Scientist: A tryptophan sits among acidic residues at this site on the target, a DUF3806 domain-containing protein from Nocardioides. The binder is a nanobody, and both chains are numbered sequentially.

The target is: MPWFRKSSAEGPAPEATPGATETTPPAVERLTEDEVEWVRATIAELAEQGVRLGDIDDLGRHYDELLEGWLRLREADRPEPSGVLDQIGLAFGQHLADHTGLEWCVATDAQGVTIALHRPRTPGRVLLFPVDMVSKRWAAQETRVLPALARATIDAVLQIP

The starting nanobody is: QVQLQESGGGLVQAGGSLRLSCTVSGRTSSNGAMGWFRQAAGKGREFVAAMRLSDGSTYHTDSVKGRFTISKDSAKNTMYLQMNSLKPEDTAVYYCAHRPSSGVLLRADGDVNWGQGTQVTVSS

In silico complex, binder last:
């Protein structure tokens, strides 16, 4: 729950030490045209795997099948999941964007640089990391979560002016 | 199964320059991301710069913009960090990092392969 709804645009929880560090918002930049195409192409790879693009329930089914199959393998035999997490995370993020009006950006902070969703006209109000959101559910070995996560996230974002 | 070896660290006076190298061996992808993180004594590892390998797009943390430049030489399987106008606060162990996937870029809390690190010390 202290997950994607509370973007880094807001200050830390009351107990946090205010120093100059975690209160600095991430730097955000618009995607270049090549980055836009890369997002589209990466999402399009899911169609080659039989996923209906734009269908969050079908995306959730695909995620569940991949995670369940991956978990059935011995740990030593499990392929590196970051590629499929990119595909699913970007498709998940595109679903959020389509239903909230958030736009893709590149966000940079002390933890690194990654693709994100933000509200461009009111910077700092909303910043989501869709690939991280999906990856955290995968790391927690949670199935049947993506459609509900999308709905909860969309509802939360739409309540933030 | 990627192995990363950093080199080029050392002691330098403030205002000076160093070039770090990261040589990559093992299986690599033209679609991953590579970059540099640093860790000062008693602090957490922090992002410095990254490159998406597929198109060469580069990203730098604000504190190094204009001073550090990330680049690659694909023929040598080597990534570089050119560090100019060095300051004492740049003193840290610098780590090369690689993410093997399609280039969603690079985060320290993600699936990242790390080098062993190279010390950079900037004296005042």
């Amino acid at each position: 729950m202290p997950w994607f709804r509370k973007s880094s645009a807001e200050g830390p929880a009351p107990e946090a030490t205010p120093g100059a560090t975690e209160t600095t918002p991430p730097a955000v930049e618009r995607l270049t045209e090549d980055e836009v195409e890369w997002v589209r192409a990466t999402i399009a790879e899911l169609a080659e795997q039989g996923v209906r693009l734009g269908d969050i329930d079908d995306l959730g089914r695909h995620y569940d099948e991949l995670l369940e199959g991956w978990l059935r393998l011995r740990e030593a035999d499990r392929p590196e999941p970051s590629g499929v997490l990119d595909q699913i995370g970007l498709a998940f993020g595109q679903h959020l964007a389509d239903h909230t009006g958030l736009e893709w950006c590149v966000a940079t902070d002390a933890q690194g640089v990654t693709i994100a969703l933000h509200r461009p006209r009111t910077p700092g109000r909303v910043l989501l990391f869709p690939v991280d959101m999906v990856s955290k559910r995968w790391a927690a070995q949670e199935t049947r979560v993506l459609p509900a996560l999308a709905r909860a996230t969309i509802d939360a974002v739409l309540q933030i002016p | 199964q990627v192995q990363l070896q950093e080199s080029g660290g050392g002691l330098v006076q403030a205002g000076g320059s160093l070039r770090l190298s990261c040589t990559v061996s093992g299986r690599t992808s033209s679609n991953g991301a590579m970059g540099w993180f640093r860790q000062a004594a008693g602090k957490g590892r922090e992002f410095v710069a990254a490159m998406r390998l597929s198109d060469g797009s580069t990203y730098h943390t604000d504190s190094v913009k204009g001073r550090f430049t990330i680049s690659k030489d694909s023929a040598k399987n080597t990534m570089y960090l050119q560090m100019n106008s060095l300051k004492p606060e740049d003193t840290a162990v610098y780590y090369c990092a690689h993410r093997p996937s399609s280039g969603v870029l690079l985060r320290a809390d993600g699936d990242v392969n790390w080098g062993q690190g190279t010390q950079v010390t900037v004296s005042s």

Colleague: Its CDR3 loop pairs with the target's backbone at Q111 and V113. All structures and binding effects here are computed predictions rather than measurements.

Scientist: Binder S102 hydrogen-bonds to target D86, while binder V104 packs against target W38, D86 and V131. What about S102→G with V104→K, both in CDR3?

Colleague: Together they are predicted to stabilize the complex, making this variant the incumbent, the design to build on. G102 bonds to target D86 through its backbone, and K104 lies against target V131, D132 and S135. Positive charge plausibly suits this acidic surface, though either mutation could contribute.

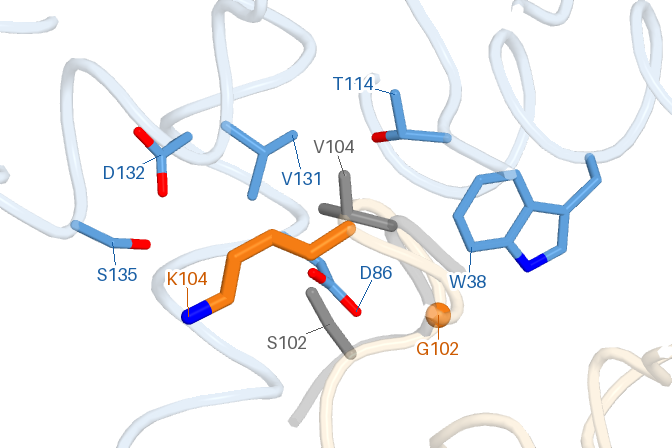
S102→G and V104→K near target W38, D86 and D132, with old side chains gray, new ones orange and target residues blue. The close-ups each come from a single predicted structure, whose polar contacts are dashed; the discussion ignores those that don't recur across predictions.

Scientist: CDR2's Y59 hydrogen-bonds to target E35 and covers V106 and V113; CDR3's P100 touches target E80 and S82. And Y59→R with P100→Y?

Colleague: That pair is predicted to destabilize the complex greatly. R59 forms salt bridges with target E29 and E35 but leaves V113, and Y100 keeps only target E80. The new bridges may not repay the lost packing.

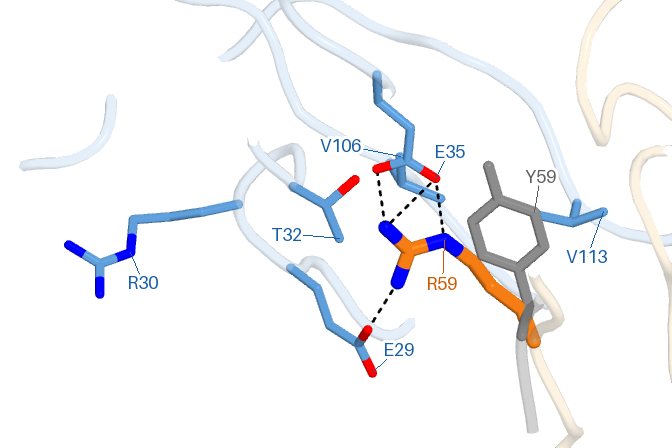
Y59→R near target E29, E35, V106 and V113.

Scientist: What about K104→V alone, removing the side chain beside target V131, D132 and S135?

Colleague: Reverting is predicted to destabilize the complex. Valine meets target T114 and I115 in a shifted pose, suggesting that lysine's reach or charge matters.

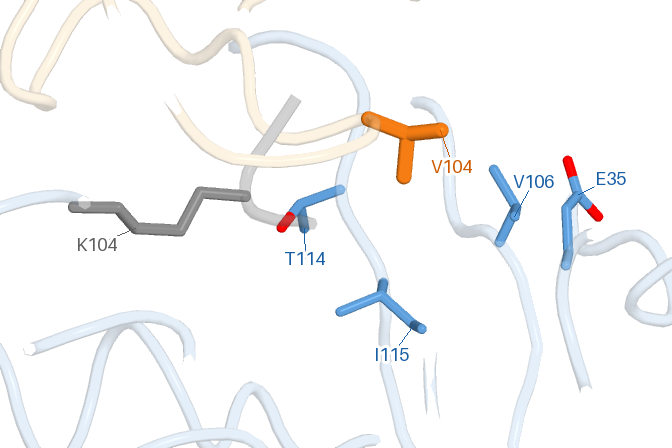
K104→V near target T114 and I115.

Scientist: And P100→N, where proline rests on target E80 and S82?

Colleague: Predicted stability is essentially unchanged, so proline stays. Asparagine still touches target E80 and makes a backbone hydrogen bond to S82, apparently an even trade.

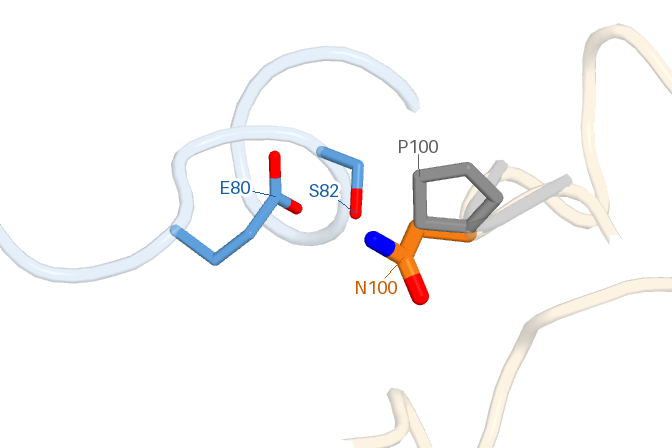
P100→N beside target E80 and S82.

Scientist: CDR3's R107 forms a salt bridge with target D109. Suppose R107→D accompanies P100→D, beside target E80?

Colleague: This variant is predicted to destabilize the complex severely. No reliable pose emerges, so its contacts are unknown, but repulsion between acids is a reasonable guess.

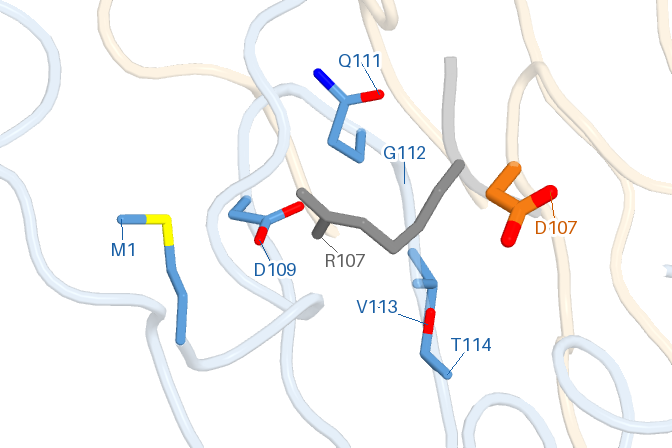
R107→D with target D109, Q111 and T114.

Scientist: The binder's own D109, in CDR3, has no lasting target contact. What does D109→S do?

Colleague: It is predicted to destabilize the complex sharply. Serine finds no steady partner either, yet the pose moves and binder F37 leaves target Q111 and G112. Direct contacts don't explain this.

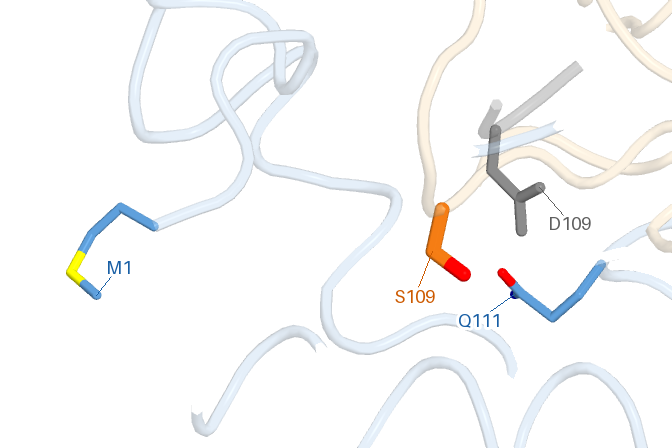
Binder D109→S with target M1 and Q111.

Scientist: CDR2's R52 leans on target W38, and CDR3's S101 hydrogen-bonds to target D86. How about R52→W with S101→T?

Colleague: They are predicted to destabilize the complex greatly. The binder shifts, with W52 on target V113 and T101 bonding to target S82. Losing either original contact could be responsible.

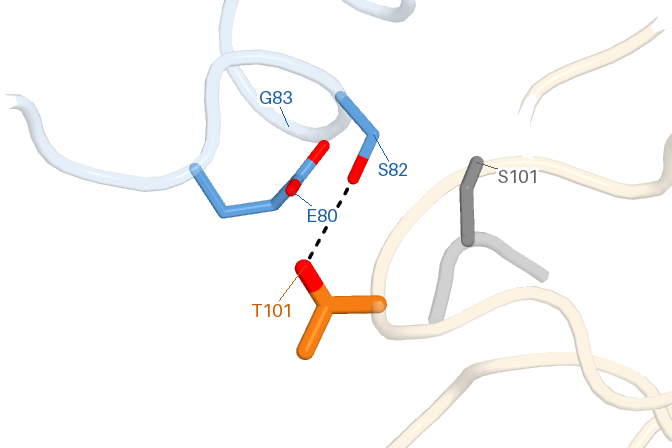
S101→T near target E80, S82 and G83.

Scientist: In CDR3, G102 and A108 make backbone hydrogen bonds to target D86 and Q111, respectively. What of G102→R with A108→S?

Colleague: The combination is predicted to strongly destabilize the complex. S108 adds a bond to target Q111, while R102 exchanges target D86 for W38 and E45. The loop may need glycine's flexibility, but neither mutation is isolated.

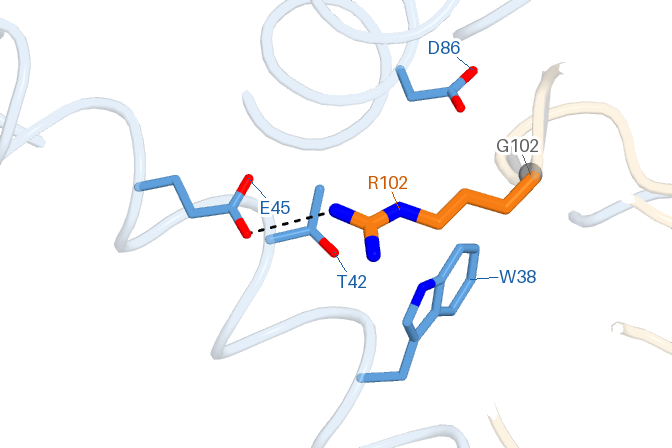
G102→R near target W38, E45 and D86.

Scientist: CDR2's S57 only grazes target E35, and CDR3's G110 has no steady partner. What about S57→R with G110→E?

Colleague: This variant is predicted to stabilize the complex and becomes the incumbent. R57 forms a salt bridge with target E35, while E110 just brushes target A139. The pose shifts, and binder R99 pairs with target D86. Better charge matching may explain the gain, which belongs to the mutations jointly.

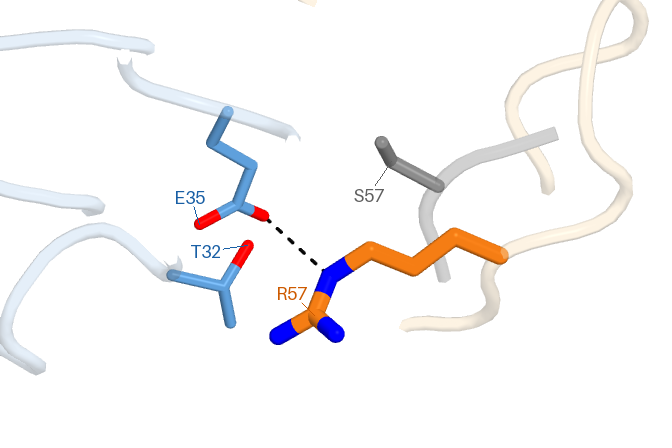
S57→R beside target T32 and E35.

Scientist: How does R99→K fare, at that CDR3 bridge to target D86?

Colleague: Although it keeps the charge, it is predicted to destabilize the complex greatly. Lysine holds no steady contact, and the binder moves. Arginine's longer reach and forked hydrogen-bonding group probably matter.

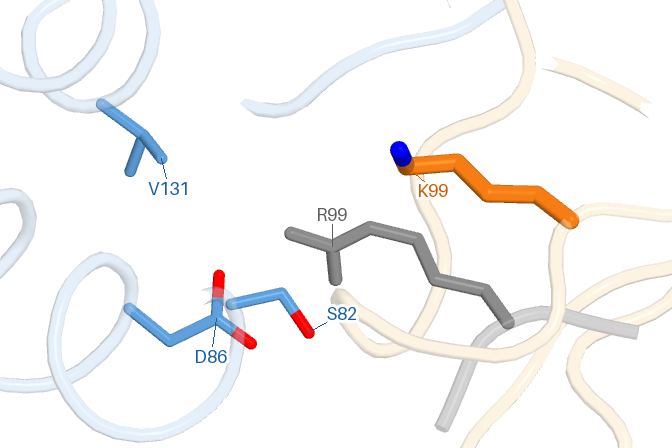
R99→K with target S82, D86 and V131.

Scientist: CDR3's D111 lies near another acid, target E80. What happens with D111→H?

Colleague: Histidine is predicted to stabilize the complex, and joins the incumbent. It nestles against P81, S82 and L85 on a target helix, likely replacing repulsion with useful packing.

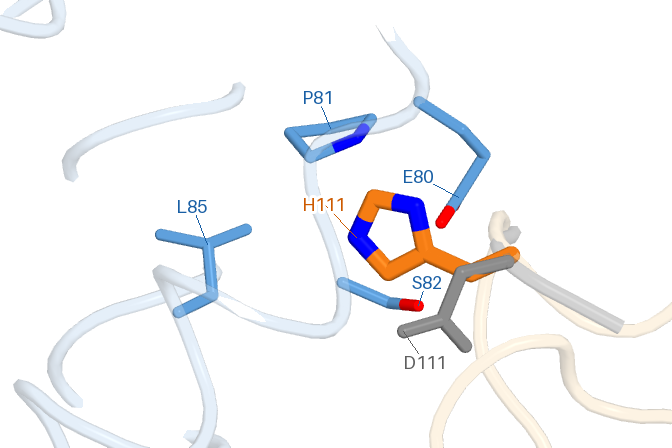
D111→H near target E80, P81, S82 and L85.

Scientist: CDR3's L106 pairs backbone to backbone with target V113. And L106→W?

Colleague: That mutation is predicted to destabilize the complex severely. The backbone bond survives, but the pose changes, and framework residues F37 and E46 lose target Q111 and A110, respectively. The bulkier ring may not fit the incumbent's arrangement.

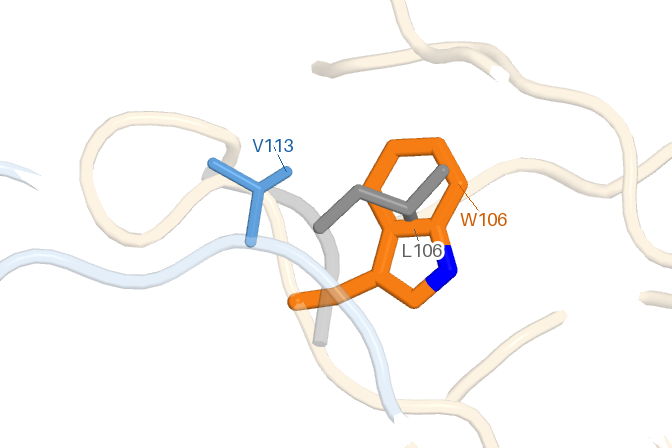
L106→W beside target V113.

Scientist: Binder S101 now hydrogen-bonds to both target S82 and D86. What about S101→N?

Colleague: Asparagine is predicted to destabilize the complex sharply. It contacts target S82 and G83 but loses D86, while binder K104 loses backbone bonds to target D86 and I115. Serine's small hydroxyl-bearing side chain seems to position the loop.

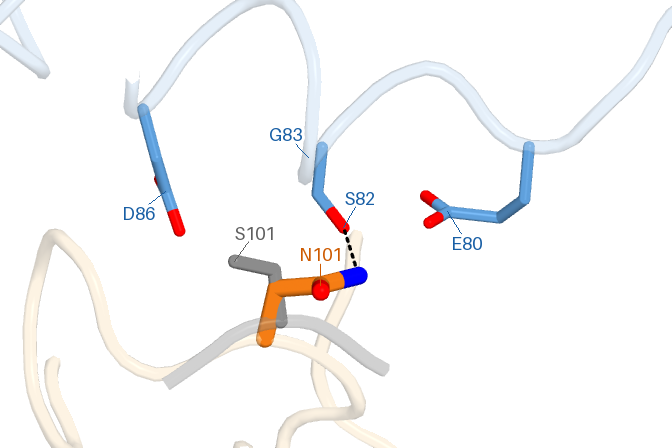
S101→N near target S82, G83 and D86.

Scientist: Besides those backbone bonds, binder K104 has a salt bridge to target D132; CDR2's S54 has no lasting contact. What about S54→D with K104→P?

Colleague: Together they are predicted to strongly destabilize the complex. In a shifted pose, D54 skims target W38, while P104 contacts target W38 and T114 but loses D86, I115 and D132. Proline lacks both the charge and a backbone NH, a plausible cause, though D54 may contribute.

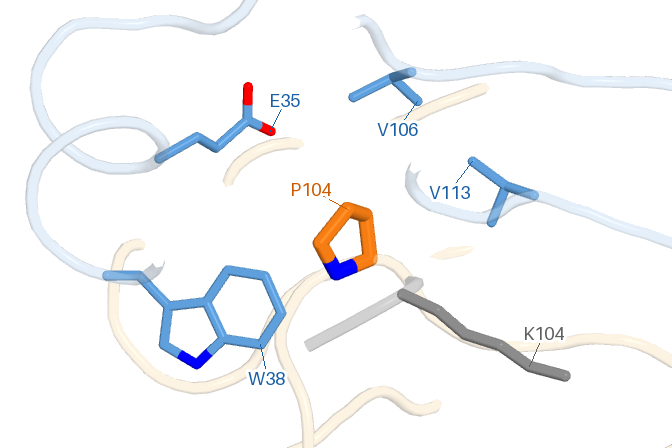
K104→P with target E35, W38, V106 and V113.

Scientist: And Y59→S with R99→K, where tyrosine contacts target E35, V106 and V113, and arginine pairs with target D86?

Colleague: This variant is predicted to destabilize the complex greatly. S59 retains only target V113, and K99 hardly reaches target S82. Since R99→K is costly alone, serine's share is unclear.

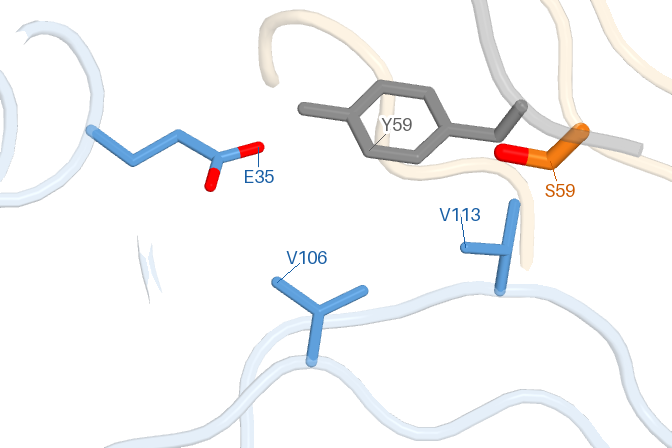
Y59→S near target E35, V106 and V113.

Scientist: What does S101→R do, replacing the serine bonded to target S82 and D86?

Colleague: It is predicted to destabilize the complex severely. Arginine bridges to target E45 and touches G83, but binder K104 again loses its backbone bonds to target D86 and I115. An extra salt bridge apparently cannot replace that network.

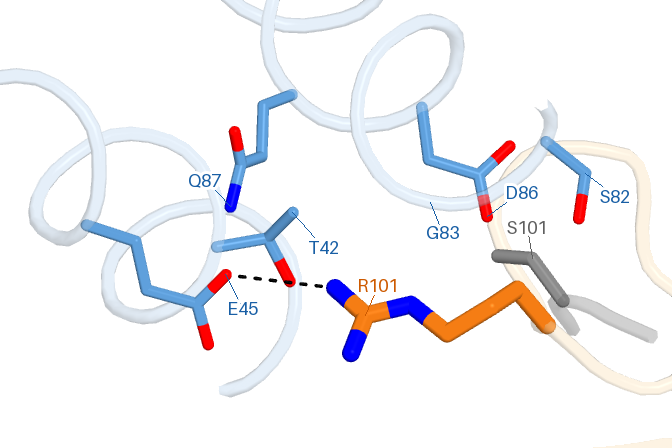
S101→R near target E45, S82, G83 and D86.

Scientist: Which design is best overall?

Colleague: The incumbent, carrying S57→R, S102→G, V104→K, G110→E and D111→H. Its complex is predicted to be far more stable than the starting one, with a confidently modelled interface.

Its sequence is: QVQLQESGGGLVQAGGSLRLSCTVSGRTSSNGAMGWFRQAAGKGREFVAAMRLSDGRTYHTDSVKGRFTISKDSAKNTMYLQMNSLKPEDTAVYYCAHRPSGGKLLRADEHVNWGQGTQVTVSS

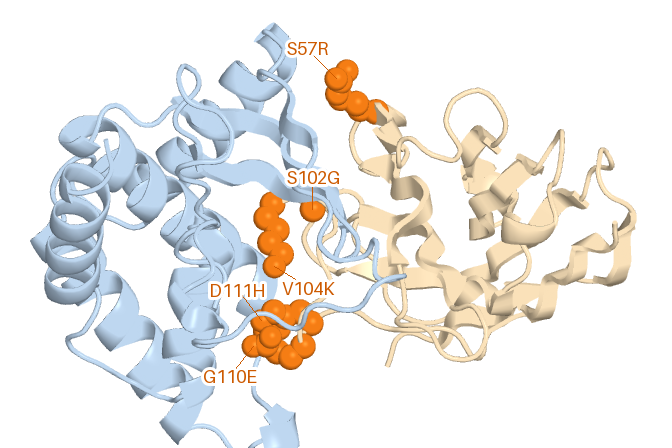
The final complex, with the target pale blue, the binder pale orange and mutated side chains as orange spheres.

Scientist: So what does this target want from a binder?

Colleague: The predictions favor well-placed positive charges: binder R57 at target E35, binder K65 at target E29, binder R99 at target D86, and binder K104 and R107 around target D132 and D109. They also favor CDR3 backbone pairing with target Q111, V113 and I115, supported by the binder's aromatic F37, F47 and Y59. Binder position 101 suits a small serine, and 111 suits histidine over aspartate.

On the binder, they disfavor larger residues at 101, tryptophan at 106, lysine at 99, valine at 104, serine at 109, and acids at 100 and 107 together. Added positive charge appears useful only where the existing packing and backbone bonds largely survive.